# Nanobody replacements against an (S)-ureidoglycine aminohydrolase cupin domain-containing protein

Target, (S)-ureidoglycine aminohydrolase cupin domain-containing protein: MSNQTITRIDQNVPVIESDISSEKLVSGNAATKLWNAFSDSTEQFHVGQWSSEPCKLNVSYSENELCVLVEGTATIENQDGESWTYSEGDAFIIPAGFIGTWESVTAVRKIYAAFELA

Starting nanobody, numbered sequentially: QVQLVESGGGLVQAGGSLRLSCAASGFTSSITRMNWFRRAPGKEREFVAAIVVKDGNTFYTDSVQGRFTISRDHAKNTVSLQMNSLRPEDTAVYYCAASSLTGQGITWYWGQGTRVTVSA

Predicted structure:
Amino acid sequence: MSNQTITRIDQNVPVIESDISSEKLVSGNAATKLWNAFSDSTEQFHVGQWSSEPCKLNVSYSENELCVLVEGTATIENQDGESWTYSEGDAFIIPAGFIGTWESVTAVRKIYAAFELA
Amino acid sequence: QVQLVESGGGLVQAGGSLRLSCAASGFTSSITRMNWFRRAPGKEREFVAAIVVKDGNTFYTDSVQGRFTISRDHAKNTVSLQMNSLRPEDTAVYYCAASSLTGQGITWYWGQGTRVTVSA
């Protein structure tokens, strides 16, 4: 029998602290934290939490990503100037191929589930 | 800065073998997979093989399964592609690539490529 277990999505995993690169950072604070709680055996499906300080950054998604905001407010804008604002408790999908900006209007923390087709 | 440099390309006859290498520098703990892709003349870039950094599991596109083997040397920080039973349709520029999980999408790093030509 495989030793499959259930994984809680929380911050009881090693944190990765990094700065948003200067090429991606539009404005604000570059500091981010990542708590990746689960990755499947192919490293295509990842689930965890991510946080940032208030900032605006350029994003380009090669993968589909479910985002659930657990803290703060974020505004996402596409290349045509359409925007969507989400706050604590909201869930949304950023689809593969999306190009635009993510603005953490406040400090934010999200649960993410990301799937990358190989 | 993650940098990937391929080597080992060249001209080989059908049925022959060739081993590609990719020297990686600037690696961080966020790199999750090392990959080989290829672009044949007039075609889109396609996936060839991958190795998962954490556990060494490997994955291949169907057309190379059983003929190509990806491997990683932790000590030398290199990834290799052993290509056996080569066919003319394997002719392409081969690219080493790494993927990194950042929490705001997946970041890809690409080498410059190495040319492989398989003659009939």
């Amino acid at each position: 029998m495989s030793n499959q277990t259930i994984t809680r999505i929380d911050q009881n995993v090693p944190v990765i602290e990094s700065d948003i690169s200067s090429e991606k950072l539009v404005s604000g604070n570059a500091a981010t934290k990542l708590w990746n709680a689960f990755s499947d055996s192919t490293e295509q499906f990842h689930v965890g939490q991510w946080s940032s300080e208030p900032c605006k950054l350029n994003v380009s998604y090669s993968e589909n990503e479910l985002c659930v905001l657990v803290e703060g407010t974020a505004t996402i804008e596409n290349q045509d100037g359409e925007s969507w604002t989400y706050s604590e408790g909201d869930a949304f999908i950023i689809p593969a191929g999306f190009i635009g900006t993510w603005e953490s209007v406040t400090a934010v923390r999200k649960i993410y589930a990301a799937f990358e087709l190989a | 800065q993650v940098q990937l440099v391929e080597s080992g390309g060249g001209l080989v006859q059908a049925g022959g073998s060739l081993r590609l290498s990719c020297a990686a520098s600037g690696f961080t703990s966020s790199i999750t997979r090392m990959n080989w892709f290829r672009r044949a003349p007039g075609k889109e870039r396609e996936f060839v093989a991958a190795i998962v950094v954490k556990d060494g599991n490997t994955f291949y596109t169907d057309s190379v399964q059983g003929r190509f083997t990806i491997s990683r040397d932790h000590a030398k920080n290199t990834v290799s592609l052993q290509m056996n039973s080569l066919r003319p349709e394997d002719t392409a520029v081969y690219y080493c690539a790494a993927s990194s999980l950042t929490g705001q999408g997946i970041t890809w790093y690409w080498g410059q490529g190495t040319r492989v030509t398989v003659s009939a």

All structures here, and all gains, losses and ties in binding, are computed rather than measured.

## The CDR loops and the target's acidic residues

Candidate 1. Binder W108, in CDR3, rests against target E116. What happens to predicted binding with W108Y?

Result: It stays about the same. Y108 keeps the packing and adds a hydrogen bond to target E116, so either aromatic ring seems to serve. The starting nanobody remains the parent sequence, which changes only when a candidate outranks it.

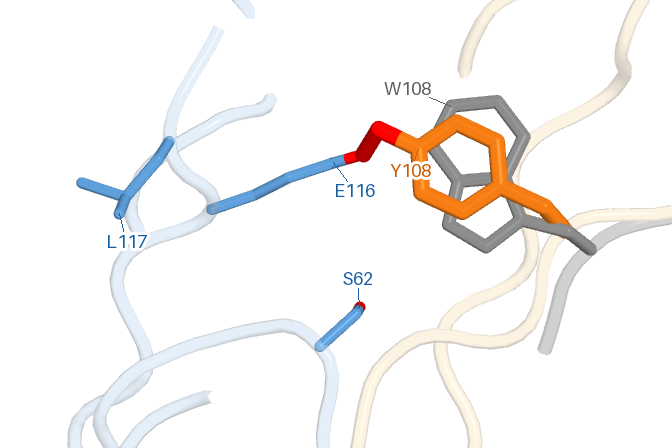
W108Y beside target S62, E116 and L117, with the old side chain gray, the new one orange and target residues blue. Each close-up shows one of several predicted models, with close polar atoms joined by dashes; the text follows the consensus of the predictions, so the two can differ.

Candidate 2. Binder T32 lies against target E43, and T102 grazes target L34 and W50. Binder I106 touches target E63 and E116, with a backbone hydrogen bond to E63. How would T32P+T102I+I106L change engagement?

Result: Predicted engagement weakens, and the set is dropped. No reliable bound arrangement emerges, so contacts cannot show which replacement is responsible.

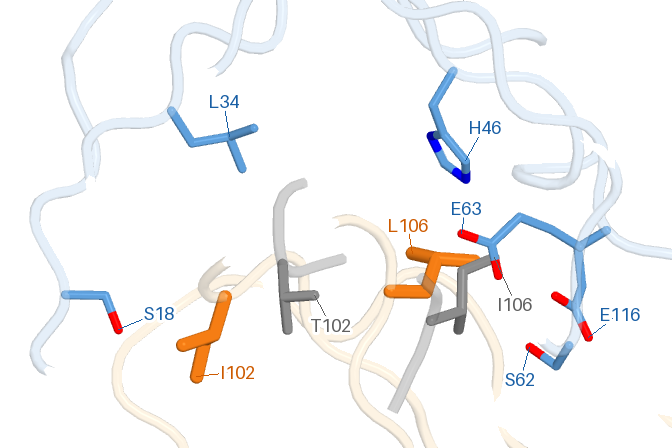
I106L and T102I near target S18, L34, E63 and E116.

Candidate 3. Binder V52, in CDR2, sits against target T42 and E43. Is the V52Y variant a stronger binder?

Result: No, it is predicted to be weaker, and V52 stays. The complex is too uncertain to interpret, though a tyrosine ring may be too bulky beside this target loop.

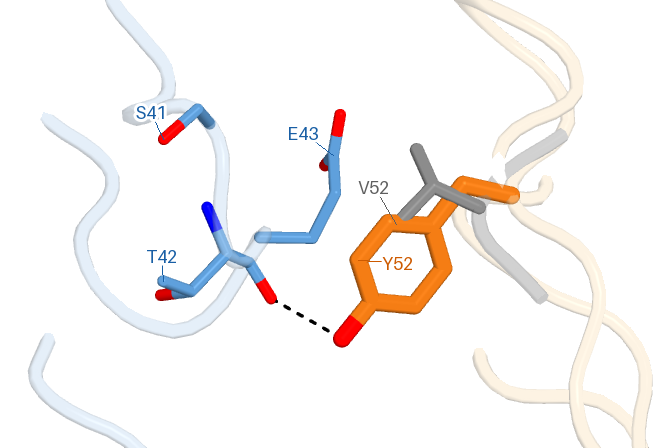
V52Y beside target S41, T42 and E43.

## CDR3 around target W50 and H46

Candidate 4. Binder Q104 packs against target W50 and W102 and hydrogen-bonds to target Y61 and K110. Should we expect Q104V to improve the binder?

Result: Yes, improvement is expected, and Q104V enters the parent sequence. V104 gives up both hydrogen bonds and nestles against target W50 and L57, while binder W108 gains hydrogen bonds to target S62 and E116. A compact nonpolar side chain probably suits this hydrophobic patch better than an amide, which must shed water to enter.

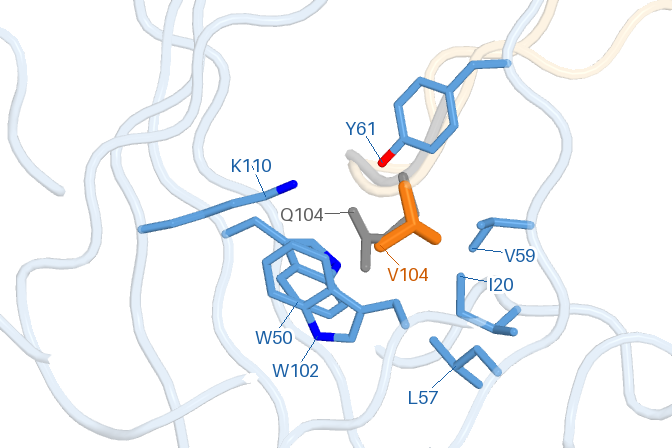
Q104V among target W50, L57, Y61, W102 and K110.

Candidate 5. Binder F59 covers target S41 and T42, and the backbone of binder G103 hydrogen-bonds to target K110. What happens to binding with F59M+G103M?

Result: Predicted binding decreases, so neither replacement is kept. The binder cannot be placed with confidence, leaving the cause open.

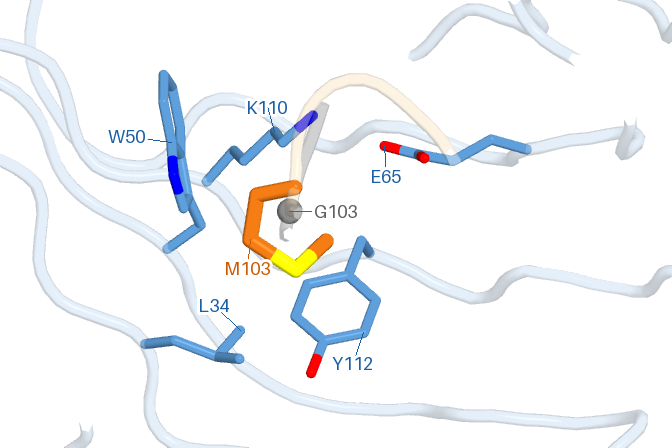
G103M near target L34, W50, K110 and Y112.

Candidate 6. Binder I31, D55 and S99, one in each CDR, have no lasting contact with the target. How would I31T+D55S+S99K change engagement?

Result: Predicted engagement strengthens greatly, and all three join the parent sequence. K99 lies along target H46 and hydrogen-bonds to it and to the backbone of target E43, while T31 and S55 stay unengaged. Binder S30 now meets target I16, and the T102 backbone bonds to target W50. Binder L101, I106 and T107 lose their respective contacts with target L34, E116 and K24. Lysine's long reach and hydrogen-bonding tip plausibly explain the gain, but no candidate isolates S99K.

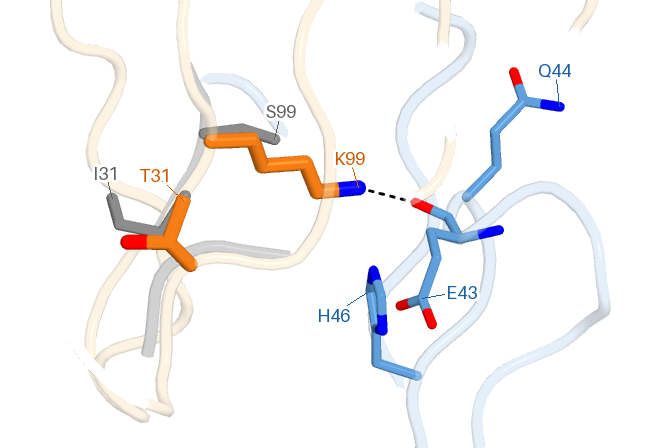
S99K and I31T with target E43, Q44 and H46.

Candidate 7. Binder T102 hydrogen-bonds through its backbone to target W50. Is the T102D variant a stronger binder?

Result: No, it is weaker in the model, and T102 stays. D102 only brushes target S18. The bond to target W50 passes to the backbone of binder G103, which releases target K110. Threonine may help hold the loop so that both backbone bonds can form.

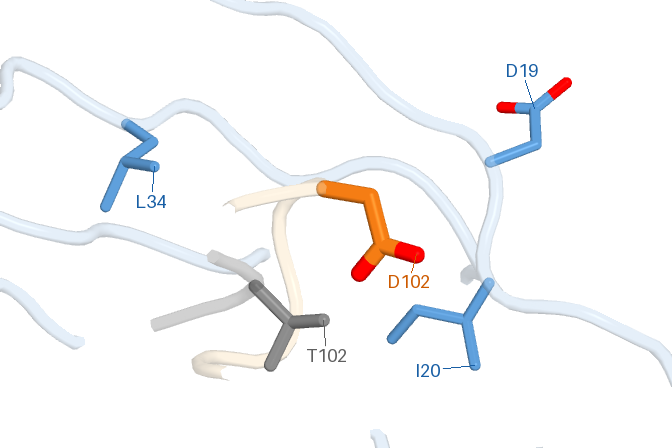
T102D near target D19, I20 and L34.

Candidate 8. In CDR1, binder S30 touches target I16 and binder T32 touches target E43. Binder T107 has no steady partner. Should we expect S30Y+T32H+T107S to improve the binder?

Result: No, expect a large decline, and the parent sequence stands. Y30 still meets target I16, H32 spans target E43 and H46, and S107 hydrogen-bonds to target K24. Binder K99 trades its hydrogen bonds to target E43 and H46 for a salt bridge with target E116, and binder F59 leaves target T42. The histidine may be crowding lysine out of its place, though the replacements cannot be separated.

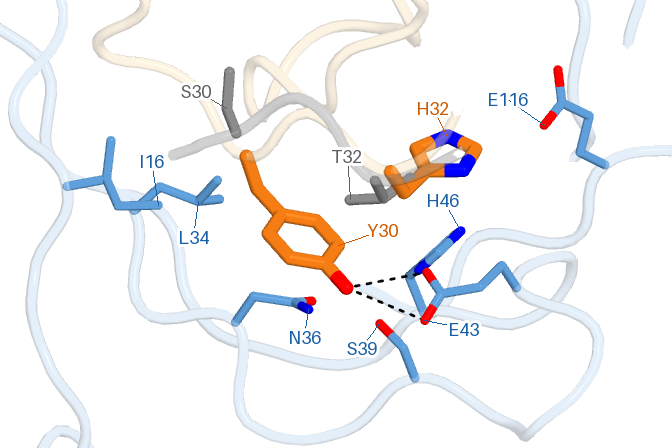
S30Y and T32H with target I16, E43, H46 and E116.

Candidate 9. Binder N57 skims target S41, the G103 backbone bonds to target K110, and V104 contacts target W50, L57 and W102. What happens to binding with N57Q+G103F+V104F?

Result: Computed binding falls sharply, and the set is discarded. The binder shifts, with Q57 still marginal. F103 lies against target I16, E17, S18 and S21, its backbone bonding to target T32 and W50. F104 keeps target L57 but leaves the tryptophans for target S21 and K24. Two added rings probably exceed the room available to this loop.

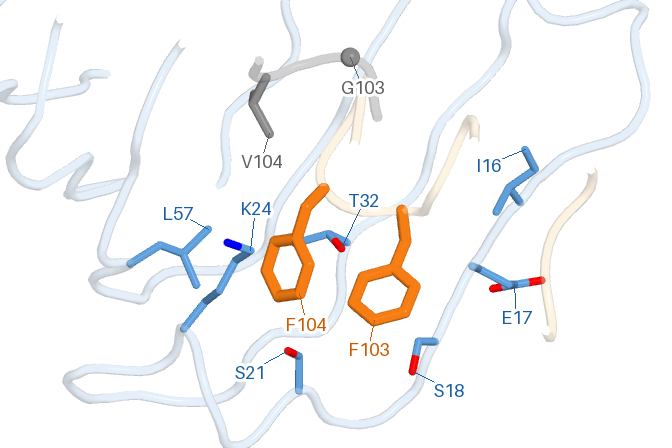
G103F and V104F near target I16, S21, K24 and L57, with the old binder laid onto the new pose.

Candidate 10. Binder T28 has no regular contact, K99 holds target H46 and the E43 backbone, and W108 packs against and hydrogen-bonds to target E116. How would T28Y+K99Y+W108Y change engagement?

Result: Modelled engagement weakens greatly, and none is retained. Y28 stays unengaged, Y99 keeps only a hydrogen bond to target H46, and Y108 scarcely reaches target E116. Because W108Y alone is neutral in the starting nanobody, losing lysine is the likelier cause, although the background differs.

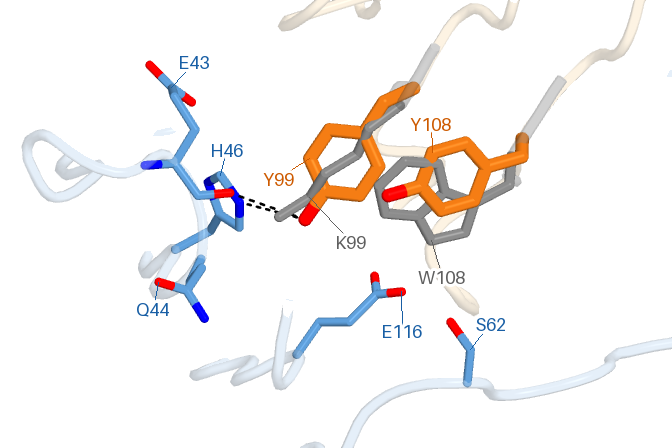
K99Y and W108Y with target E43, H46 and E116.

Candidate 11. Binder T32 rests on target E43, and V104 sits among target W50, L57 and W102. Is the T32V+V104I variant a stronger binder?

Result: Yes, it is predicted to be stronger, and it becomes the parent sequence. Both residues keep their partners. Valine resembles threonine in shape without the hydroxyl, and isoleucine adds a carbon that may fill the hydrophobic patch more fully. Either or both could supply the gain.

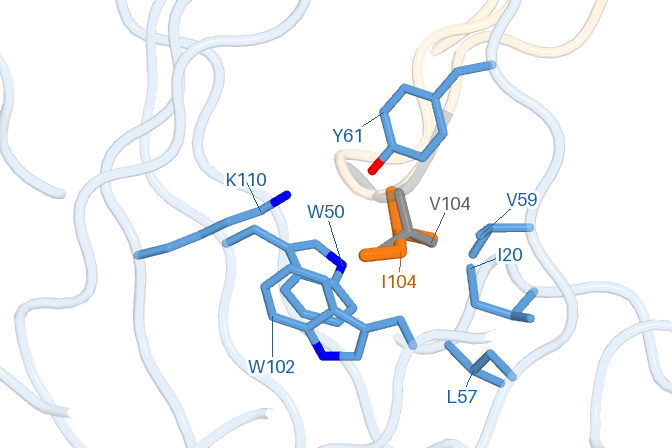
V104I among target W50, L57, V59 and W102.

## The target's T42 loop and the tip of CDR3

Candidate 12. Binder R33 hydrogen-bonds to the target T42 backbone and lies against target E43. Binder F59 touches target T42, and the G103 backbone bonds to target K110. Should we expect R33H+F59S+G103M to improve the binder?

Result: No, expect a steep decline, leaving the parent sequence unchanged. M103 gains packing against target L34, W50 and Y112. However, H33 lacks the hydrogen bond, S59 loses touch, and binder V32, F47 and V52 come away from target E43, A118 and T42, respectively. The looser hold around the T42 loop may outweigh whatever methionine adds.

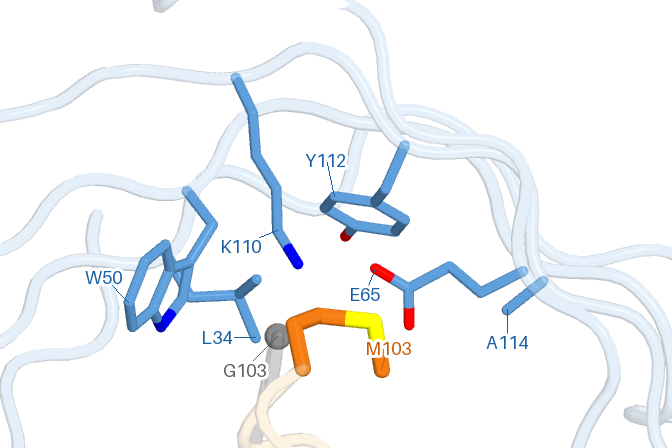
G103M with target L34, W50, K110 and Y112.

Candidate 13. Binder G103 makes its backbone bond to target K110, while G105 lightly brushes target S60, Y61, E63 and E65. What happens to binding with G103H+G105D?

Result: Predicted binding decreases greatly, and both glycines stay. H103 leans on target I20 and its backbone bonds to target W50, while D105 finds no steady partner. Binder T102 loses its bond to target W50, and I104 loses target L57. The loop may need glycine's small size and flexibility, and aspartate may also be repelled by the nearby target glutamates.

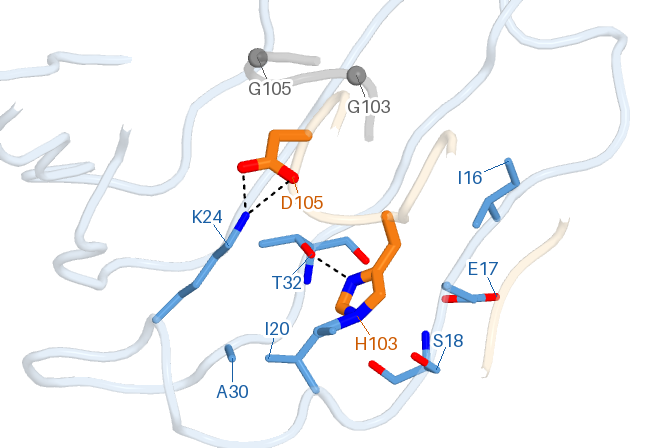
G103H and G105D with target I16, S18, I20 and K24, with the old binder laid onto the new pose.

Candidate 14. The backbone of binder T102 bonds to target W50, and I104 packs among target W50, L57 and W102. How would T102R+I104L change engagement?

Result: It weakens predicted engagement, and the pair is set aside. The binder moves, leaving R102 with only glancing contacts and L104 against target T32 and L57. The backbone bonds from binder G103 to target K110 and from I106 to target E63 disappear, suggesting that CDR3 no longer seats as well.

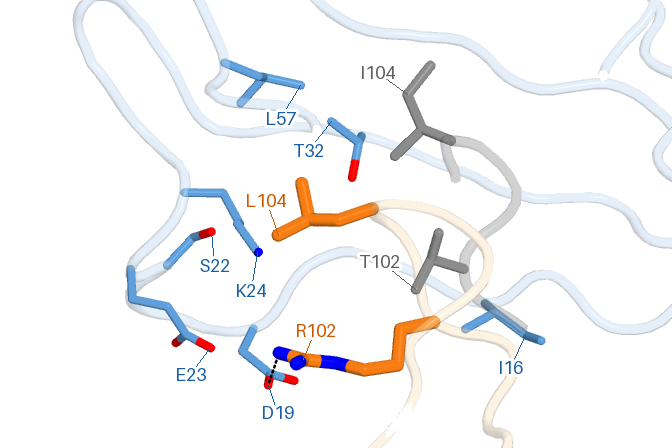
I104L and T102R near target I16, D19, T32 and L57, with the old binder laid onto the new pose.

Candidate 15. Binder R33 holds the target T42 backbone and touches target E43, while G105 skirts target S60, Y61, E63 and E65. Is the R33F+G105N variant a stronger binder?

Result: No, it is predicted to be much weaker and is not kept. N105 hydrogen-bonds to the target S60 backbone and contacts target Y61. F33 still touches target E43, but its ring cannot replace arginine's hydrogen bond. Binder V32, F47 and V52 lose the same contacts as in candidate 12, which suggests, without isolating it, that R33 steadies this side of the interface.

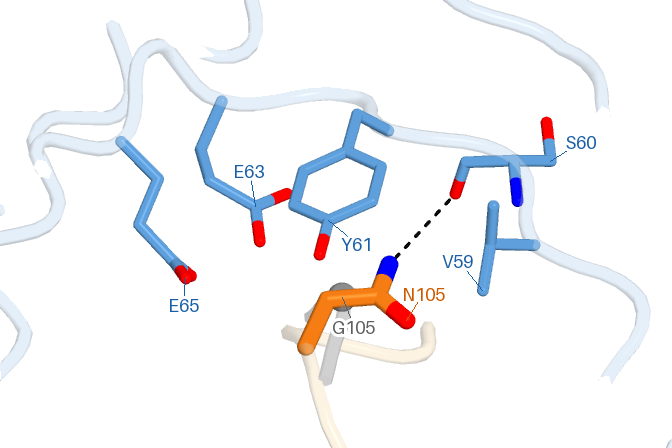
G105N beside target S60, Y61, E63 and E65.

Candidate 16. Binder S29 just reaches target I16, and the T102 backbone bonds to target W50. Should we expect S29E+T102Y to improve the binder?

Result: No, expect a decline, and neither carries forward. E29 settles against target I16 and Y102 against target S18. As with T102D, the backbone of binder G103 switches from target K110 to W50, again hinting that threonine helps align the loop.

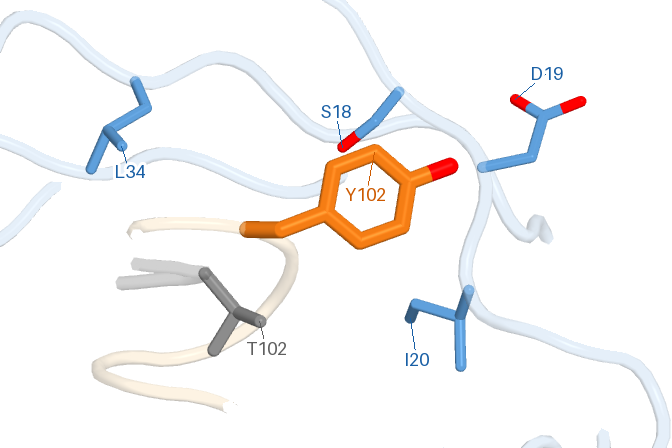
T102Y near target S18, D19, I20 and L34.

Candidate 17. Binder I104 occupies the patch formed by target W50, L57 and W102. What happens to binding with I104L alone?

Result: Computed binding decreases, and isoleucine stays. L104 keeps those partners and adds target V59, so the contacts do not explain the loss. Branching next to the backbone, shared by valine and isoleucine, may fit better than leucine's more distant fork.

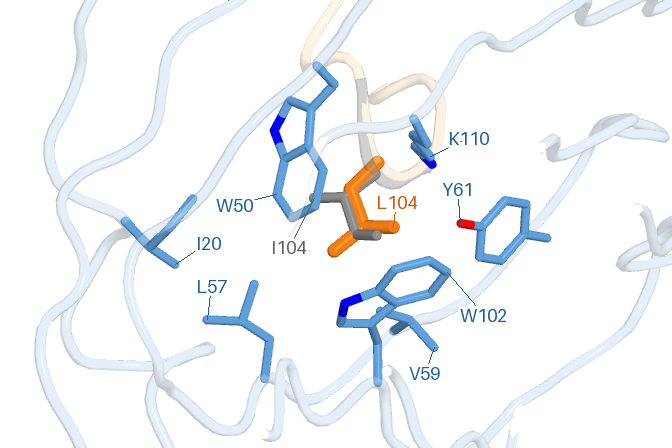
I104L among target W50, L57, V59 and W102.

Candidate 18. Binder V32 touches target E43, and F59 rests on target T42. How would V32Y+F59Y change engagement?

Result: Predicted engagement weakens sharply, and the parent sequence holds. Y32 spreads over target E43 and H46 and hydrogen-bonds to target E116, while binder Y59 and V52 lose target T42. Binder K99 exchanges its bond to the target E43 backbone for a salt bridge with target E116. As in candidate 8, a ring at position 32 may displace the lysine, although F59Y could also contribute.

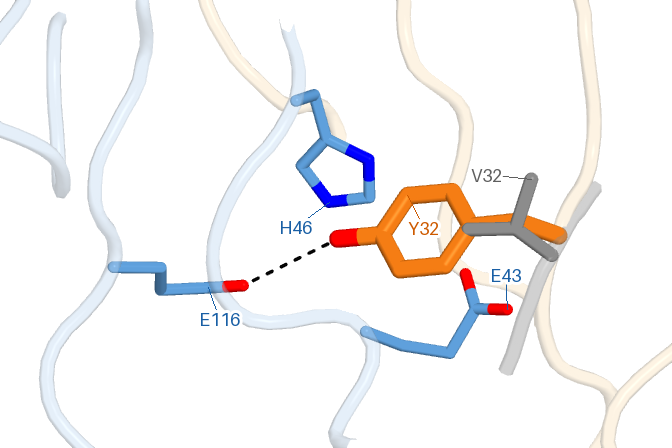
V32Y beside target E43, H46 and E116.

## The whole interface

The best design overall is candidate 11, which ranks far above the start in predicted binding and differs from it by I31T+T32V+D55S+S99K+Q104I.

Final nanobody: QVQLVESGGGLVQAGGSLRLSCAASGFTSSTVRMNWFRRAPGKEREFVAAIVVKSGNTFYTDSVQGRFTISRDHAKNTVSLQMNSLRPEDTAVYYCAAKSLTGIGITWYWGQGTRVTVSA

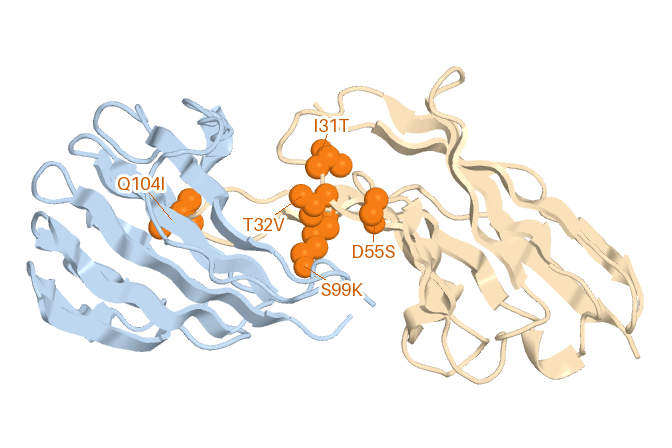
The final complex, with the target pale blue, the binder pale orange and side chains that differ from the start as orange spheres.

In CDR3, the predictions favor a nonpolar, beta-branched residue at binder position 104, facing target W50, L57 and W102. They also favor designs with K99 reaching target H46 and the E43 backbone. Binder T102, G103 and I106 supply backbone hydrogen bonds to target W50, K110 and E63, respectively, and an aromatic residue at 108 covers target E116.

Around target T42 and E43, the favored designs keep a small side chain at binder position 32, arginine at 33, valine at 52 and phenylalanine at 59. Most of these preferences are inferred from combined replacements.

The predictions disfavor tyrosine at 52, leucine at 104 and aspartate at 102, along with combinations that put rings at 32 or larger residues in place of G103 and G105. Extra contacts are a poor guide here: every candidate that gains the salt bridge from binder K99 to target E116 also loses contacts with the target's T42 loop, and is predicted to bind far more weakly.